Substitutions in a minibinder against a Pneumocystis protein

The target is the ribosomal protein/NADH dehydrogenase domain-containing protein from Pneumocystis.

Target sequence: MGRYVLPKHIKELRFHLCQISEESKNTRLFIRKAYPILKKNNPYIPVLIREALGVSPMLWVRYEYGKEENLSLEGLSVKECKERVNSLLFGT

Starting binder: MRTFDSVEEAADYVEELARANGVVLDAVDLSPRFSIRPPNGLTLLRVGDRNDLEAYLRESARRAPRRPRTYSIEIGDRSYEAVLR

Backbone model:
Amino acid sequence: MGRYVLPKHIKELRFHLCQISEESKNTRLFIRKAYPILKKNNPYIPVLIREALGVSPMLWVRYEYGKEENLSLEGLSVKECKERVNSLLFGT
Amino acid sequence: MRTFDSVEEAADYVEELARANGVVLDAVDLSPRFSIRPPNGLTLLRVGDRNDLEAYLRESARRAPRRPRTYSIEIGDRSYEAVLR
């Protein structure tokens, strides 16, 4: 999750995950590393961390005009989370 | 328990509670001791700064048509209530 400034058309990020499951462990680790970097480089873009028992780990991105996309983070390593999230956010 | 008419006032209170309990909302790290439970009680929100707190409260209030809306602010072993009319 380098020092990337998010594209202007991205308005909000939401992570959904289970707070205790093994399924979400790598997602929690990824978020712990990525959250401060995202907020430092994008202080006015909300990054919401929503935890609920039994939910699969997922990232939702809200764009201009109410458009949204999602990305499943289930089964990904920390490195894979970084790669997939970067691809979604920056088109790489 | 405090009752508020605006998201901004509720966020001020939540930030005050966090500070009083040694949690600083400055986006440096997500505090493991701090979370918010919404009116439905099924999810927990972790926020690291004021902007995320306001965005959450605003969206949550919009999605919860019944009034008033009660949030539980969990900090360590302590729990507080904030009520948004």
């Amino acid at each position: 999750m380098g020092r990337y400034v998010l594209p202007k058309h991205i308005k909000e990020l939401r992570f959904h995950l289970c707070q205790i499951s093994e399924e979400s462990k790598n997602t929690r680790l990824f978020i712990r590393k990525a959250y401060p970097i995202l907020k430092k480089n994008n202080p006015y873009i909300p990054v919401l961390i929503r935890e609920a028992l039994g939910v699969s780990p997922m990232l939702w991105v809200r764009y201009e005009y109410g458009k949204e996309e999602n990305l499943s983070l289930e089964g990904l390593s920390v490195k894979e989370c970084k790669e997939r999230v970067n691809s979604l956010l920056f088109g790489t | 328990m405090r009752t508020f008419d605006s998201v901004e006032e509720a966020a001020d209170y939540v930030e005050e509670l966090a500070r009083a309990n040694g949690v600083v909302l400055d986006a440096v790290d997500l505090s493991p001791r701090f979370s918010i439970r919404p009116p439905n009680g099924l999810t927990l929100l972790r926020v690291g700064d004021r902007n995320d707190l306001e965005a959450y409260l605003r969206e949550s209030a919009r999605r919860a048509p019944r009034r008033p809306r009660t949030y539980s602010i969990e900090i360590g072993d302590r729990s507080y209530e904030a009520v948004l009319r």

All structures and outcomes here are computed predictions, so experiments might show something different.

Trial 1. Suppose the starting binder, our first parent, carries leucine 42 to alanine, asparagine 51 to aspartate and glutamate 59 to asparagine. Does it become a poorer binder?

Prediction: Yes, a far poorer one. In binder helix 2, Asn51 rests against target Tyr44 and hydrogen-bonds to its backbone. Aspartate, which lacks the amide donor, does neither. This may outweigh Ala42's new contact with target Arg50 and the removal of a like charge near target Glu12.

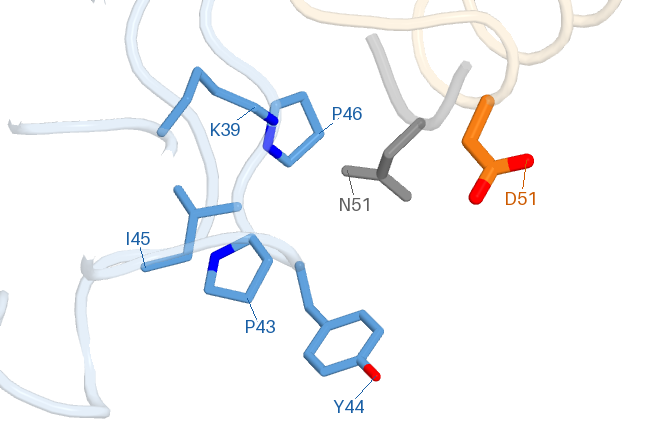
Asparagine 51 to aspartate near target Tyr44, with the old side chain gray, the new one orange and target residues blue. Here and below, any dashes link polar atoms that lie close in one sampled model; some don't hold up in repeat predictions, and the text doesn't count them.

Trial 2. Would you expect aspartate 29 to leucine, leucine 44 to tyrosine and aspartate 49 to asparagine to destabilise the complex?

Prediction: Yes, greatly. Binder position 44 keeps its backbone hydrogen bond with target Glu51, but neutral Asn49 gives up a salt bridge to target Lys39. The binder's Ala27 and Asn51 also lose their contacts, so the damage may be shared.

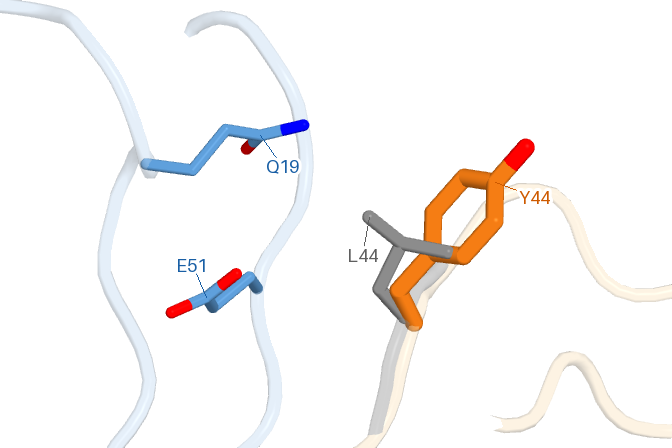
Leucine 44 to tyrosine beside target Gln19 and Glu51.

Trial 3. How does a variant with aspartate 29 to glutamate, arginine 46 to asparagine, glycine 48 to tyrosine and aspartate 52 to histidine fare compared with the parent?

Prediction: Far worse, with no reliable bound structure. The parent's Asp52, in helix 2, pairs with target Lys39 and hydrogen-bonds to target Tyr35 and the Val47 backbone. Histidine probably cannot reproduce this network, though losing Arg46's salt bridge to target Glu51 could also matter.

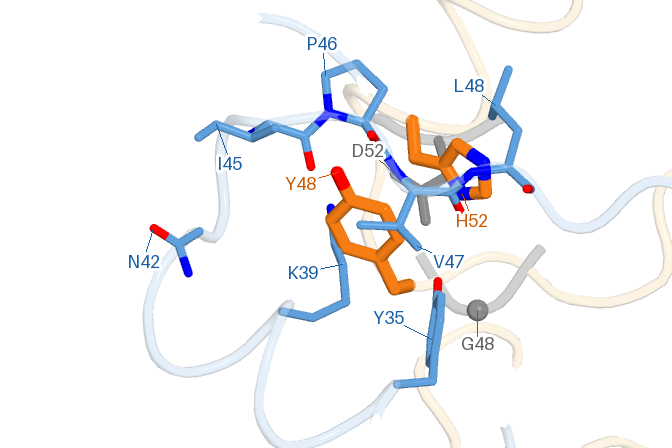
Aspartate 52 to histidine and glycine 48 to tyrosine, laid onto the parent's pose near target Tyr35 and Lys39.

Trial 4. Do leucine 45 to valine, arginine 46 to lysine, aspartate 52 to glutamate and glutamate 59 to glutamine weaken the interaction?

Prediction: Yes, they weaken it. Binder Lys46 and Glu52 preserve the salt bridges, and Gln59 gains a hydrogen bond to target Glu12. Despite some new packing, however, binder Leu30 and Gly48 lose hold of target Tyr35, and Ala27 of target Lys39. Keeping those charges apparently does not guarantee the same fit.

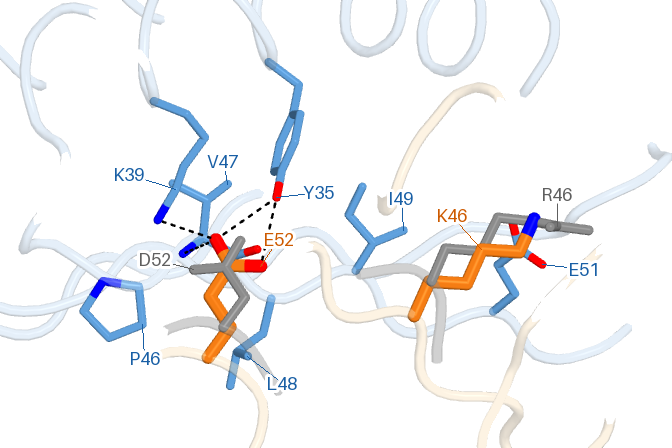
Aspartate 52 to glutamate and arginine 46 to lysine, with target Tyr35, Lys39 and Glu51.

Trial 5. Would leucine 30 to phenylalanine, aspartate 49 to valine, aspartate 52 to tyrosine and glutamate 59 to aspartate disrupt binding?

Prediction: Yes, severely, and the binder's placement becomes uncertain. Both carboxylates that pair with target Lys39 disappear, plausibly leaving its charge uncompensated. Binder Leu30, which lies against target Tyr35, also gives way to a bulkier ring.

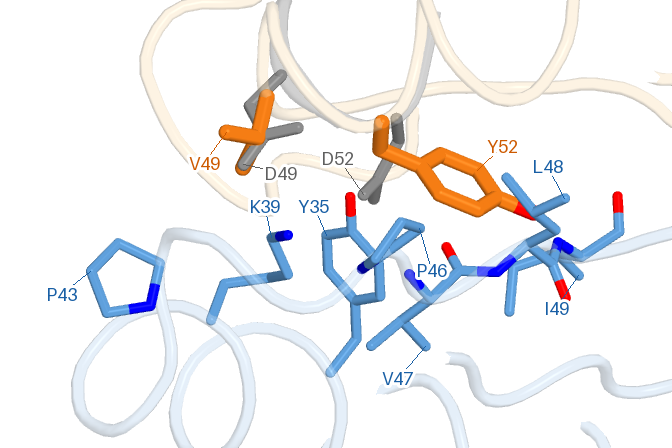
Aspartate 52 to tyrosine and aspartate 49 to valine, overlaid on the parent's pose by target Tyr35 and Lys39.

Trial 6. Suppose valine 28 to arginine, aspartate 52 to glutamine and glutamate 59 to arginine are present. Is this a poorer binder?

Prediction: Yes, much poorer, without a dependable docking. Glutamine can hydrogen-bond but cannot replace Asp52's salt bridge to target Lys39. The added arginines may also suit this lysine- and arginine-bearing surface badly.

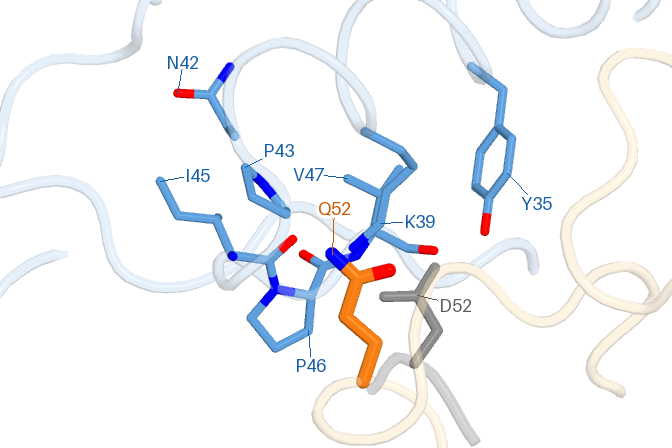
Aspartate 52 to glutamine, placed on the parent's pose near target Tyr35, Lys39 and Val47.

Trial 7. Would you expect aspartate 26 to asparagine, alanine 27 to glycine, phenylalanine 34 to leucine and leucine 44 to alanine to destabilise the complex?

Prediction: No, it is likely stabilised, and this variant becomes the parent. Ala44, in binder strand 3, keeps the bond to target Glu51, which uses only backbone atoms. Gly27 packs less and Gly48 loses its hydrogen bond, but binder Thr43 and Tyr56 now meet target Arg50, and Asp52 reaches target Leu48. Smaller side chains may let the binder settle differently, though no single substitution can be credited.

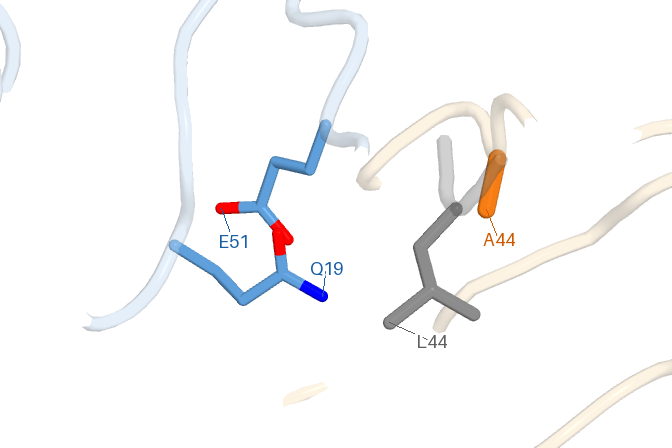
Leucine 44 to alanine beside target Gln19 and Glu51.

Trial 8. How does the variant with serine 31 to aspartate and glycine 48 to alanine compare with the new parent?

Prediction: It fares far worse. In the binder's loops, Ala48 gains packing against target Tyr35, while position 31 still has no lasting contact. Binder Leu45 and Tyr56 lose their packing against target Arg50, but these shifts hardly explain so large a drop.

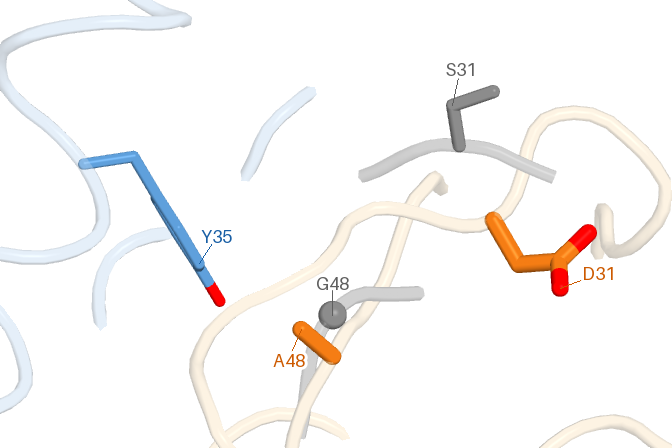
Glycine 48 to alanine and serine 31 to aspartate, with target Tyr35.

Trial 9. Do alanine 44 to asparagine, asparagine 51 to isoleucine and aspartate 52 to tyrosine weaken the interaction?

Prediction: Yes, greatly, and no trustworthy complex emerges. Isoleucine's side chain cannot make the hydrogen bond that this parent's Asn51 gives to the target's Pro43 backbone. Tyrosine is probably also a poor stand-in for the compact, charged Asp52.

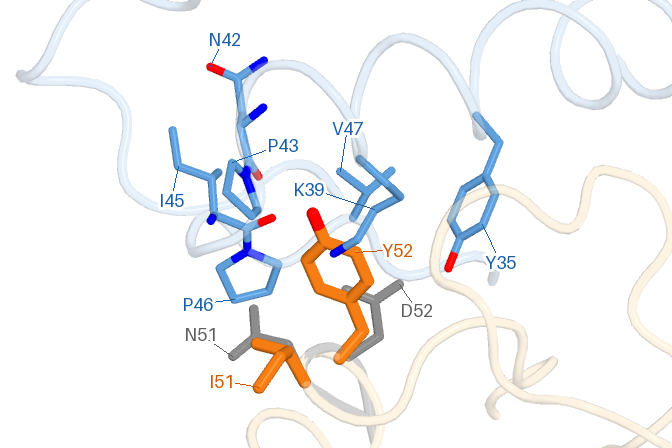
Aspartate 52 to tyrosine and asparagine 51 to isoleucine, laid onto the parent's pose near target Lys39 and Pro43.

Trial 10. Would alanine 44 to leucine and aspartate 52 to valine disrupt binding?

Prediction: Yes, severely, leaving the bound arrangement in doubt. The starting binder docks with Leu44, so suspicion falls on Val52. Valine is near aspartate in size but offers neither charge nor side-chain hydrogen bonds to target Lys39 and Tyr35.

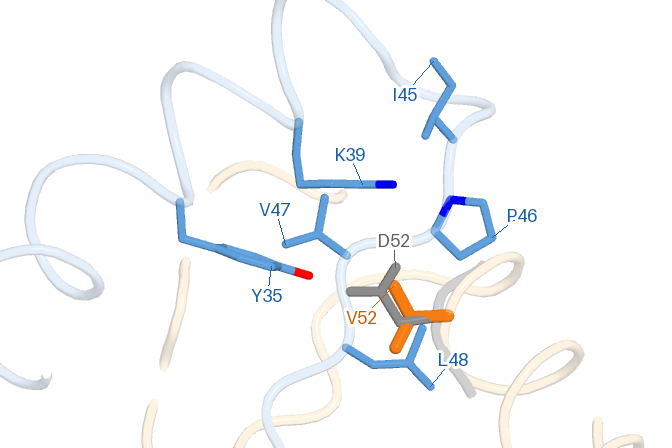
Aspartate 52 to valine among target Tyr35, Lys39 and Val47.

Trial 11. Suppose the binder has leucine 45 to methionine, glycine 48 to lysine, aspartate 52 to asparagine and tyrosine 56 to tryptophan. Does it bind more poorly?

Prediction: Yes, far more poorly, with no clear binding mode. Asparagine keeps Asp52's shape without its charge, and Lys48 may repel target Lys39. The parent's Leu45 and Tyr56 both touch target Arg50, so their replacement could contribute.

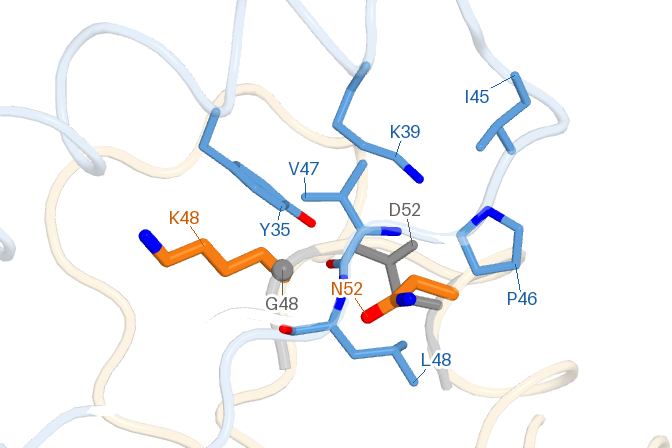
Aspartate 52 to asparagine and glycine 48 to lysine, overlaid on the parent's pose by target Tyr35 and Lys39.

Trial 12. Would you expect proline 39 to arginine and glycine 48 to alanine to destabilise the complex?

Prediction: No, it is likely stabilised, and both substitutions pass into the parent. Ala48 sets a methyl group against target Tyr35, which glycine only grazes, and binder Asp49 adds packing against target Lys39. Binder Arg39 makes no lasting contact. Since Ala48 also appears in the much poorer trial 8 variant, its value may depend on its companions.

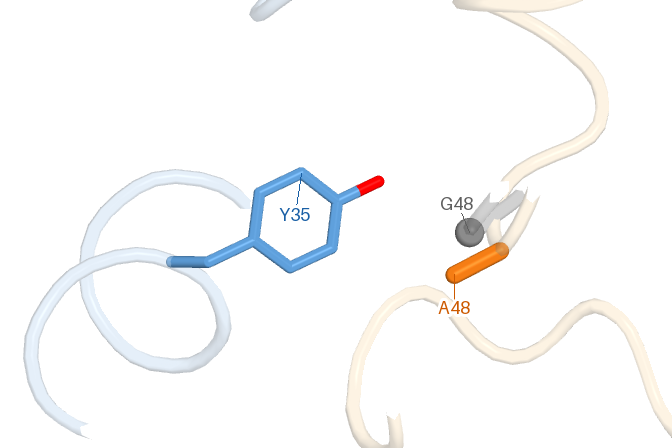
Glycine 48 to alanine beside target Tyr35.

Trial 13. How does a binder with asparagine 51 to phenylalanine and alanine 55 to serine fare beside this parent?

Prediction: About equally, so the parent stays. Phe51 trades a hydrogen bond for packing across target Tyr44, Ile45 and Pro46, apparently an even exchange. Binder Ser55 rests on that proline as alanine does.

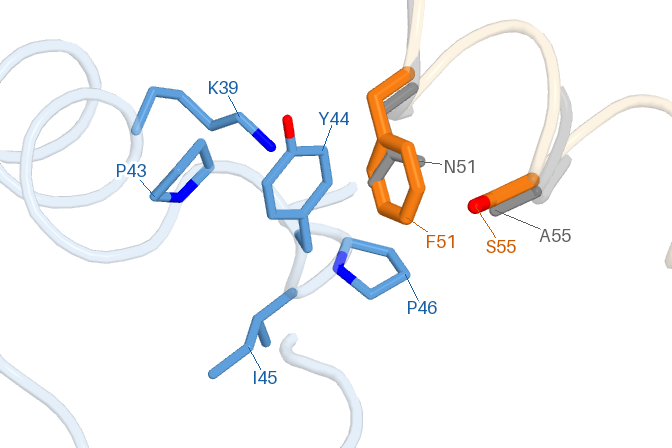
Asparagine 51 to phenylalanine and alanine 55 to serine, with target Tyr44, Ile45 and Pro46.

Trial 14. Do glycine 27 to leucine, valine 28 to arginine, threonine 43 to isoleucine and asparagine 51 to tryptophan weaken the interaction?

Prediction: No, it is essentially unaffected, and the parent is kept. Trp51, a hydrogen-bond donor like asparagine, retains both the bond and the packing with target Tyr44. Binder Arg28 gains contact with target Pro36 and Lys39, while Ile43 loses target Ala52, with no evident net benefit.

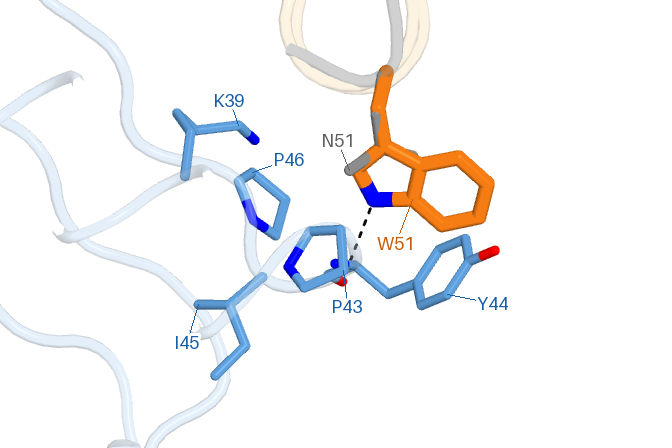
Asparagine 51 to tryptophan near target Pro43 and Tyr44.

Trial 15. Would valine 23 to isoleucine, serine 31 to aspartate and leucine 42 to proline disrupt binding?

Prediction: No, they enhance it, giving a new parent. None of the three engages the target firmly, yet binder Val28, Leu30 and Asp52 gain packing against target Pro36, Ile31 and Pro46, respectively. The effect seems indirect, perhaps through proline stiffening the loop before strand 3. Asp31, also present in trial 8, appears acceptable here.

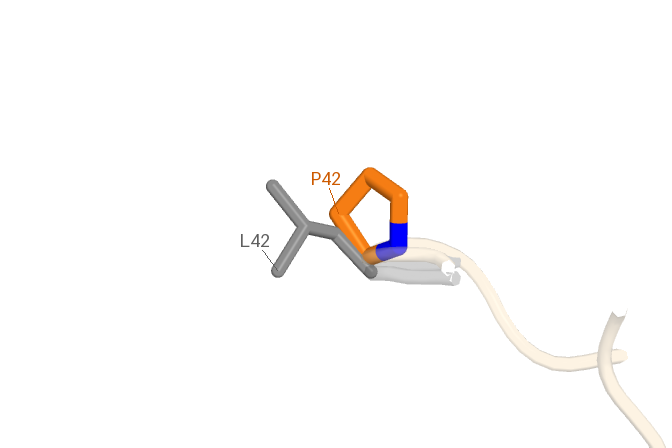
Leucine 42 to proline, with no target residue near enough to draw.

Trial 16. Suppose leucine 30 to glycine, asparagine 51 to serine and aspartate 52 to glycine are introduced. Is the binder poorer?

Prediction: Yes, far poorer, and it cannot be placed reliably. The glycines remove both Leu30's hydrophobic contact with target Ile31 and Tyr35 and Asp52's polar network. Glycine may also loosen helix 2.

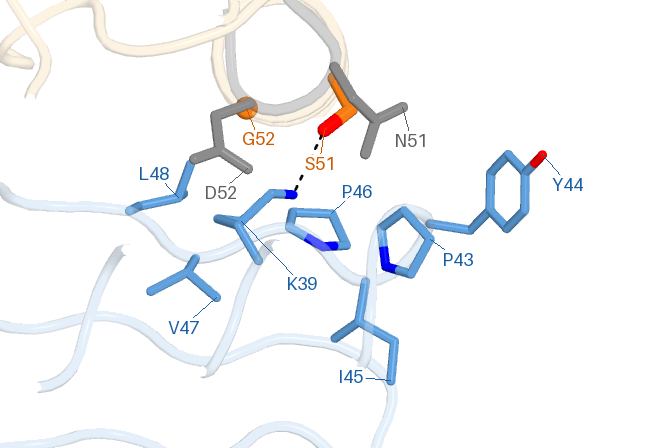
Aspartate 52 to glycine and asparagine 51 to serine near target Lys39, Tyr44 and Val47.

Trial 17. Would you expect valine 28 to alanine, alanine 44 to glutamate, arginine 46 to glutamine and alanine 55 to methionine to destabilise the complex?

Prediction: Yes, greatly. Strand 3 keeps its backbone bonds, but Gln46 offers target Glu51 a hydrogen bond in place of a salt bridge, while binder Glu44 brings a like charge close. That mismatch is a plausible cause, alongside reduced contact with target Pro36 and the loss of binder Asn51's hydrogen bond.

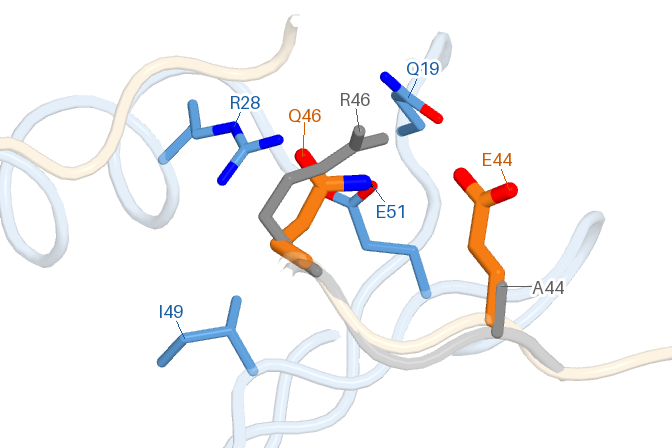
Arginine 46 to glutamine and alanine 44 to glutamate, with target Ile49 and Glu51.

Trial 18. How does the variant with glycine 27 to leucine, arginine 46 to phenylalanine and aspartate 52 to glutamine compare with the parent?

Prediction: It fares far worse, with no convincing bound structure. Neutral residues replace Arg46 and Asp52, salt-bridge partners of target Glu51 and Lys39, probably removing two anchors together.

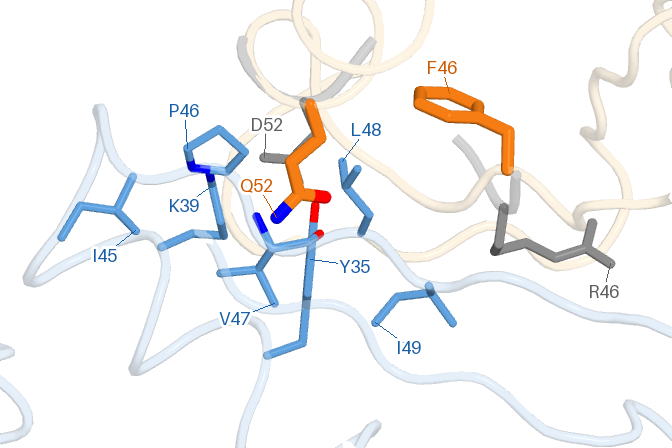
Aspartate 52 to glutamine and arginine 46 to phenylalanine, laid onto the parent's pose near target Lys39 and Ile49.

The best design is the trial 15 variant, which also carries the substitutions of trials 7 and 12 and is predicted to bind far better than the start.

Final binder: MRTFDSVEEAADYVEELARANGIVLNGVDLDPRLSIRPRNGPTALRVADRNDLEAYLRESARRAPRRPRTYSIEIGDRSYEAVLR

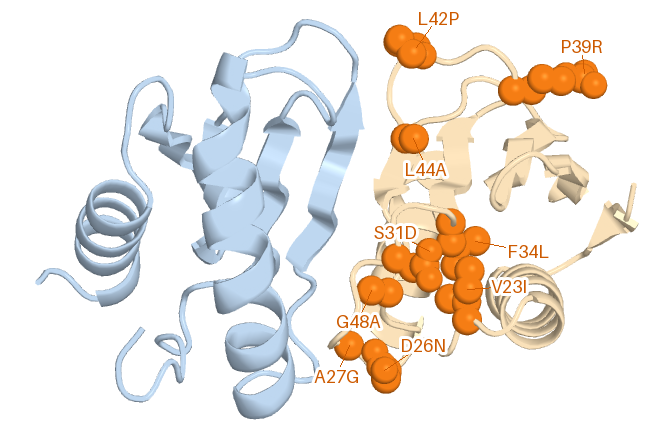
The final complex, with the target pale blue, the binder pale orange and side chains that differ from the start as orange spheres.

Against this target, the predictions favor aspartate at binder position 52, engaging target Tyr35, Lys39 and the Val47 backbone, supported by binder Asp49. Every variant replacing Asp52 does worse, although each carries other substitutions, and only the glutamate variant keeps a credible pose. They also favor backbone pairing of binder positions 44 and 46 with target Glu51 and Ile49, with a small, neutral residue at 44 and arginine at 46.

Around these anchors, the favored binder packs modest side chains against the target: Val28 on Pro36, Leu30 and Ala48 on Tyr35, Thr43 on Arg50, Leu45 on Leu48 and Ala55 on Pro46. Binder position 51 appears to accept asparagine or an aromatic ring beside target Tyr44. The predictions argue against removing the charged partners of target Lys39 or Glu51, and against acidic residues at binder positions 44 and 51.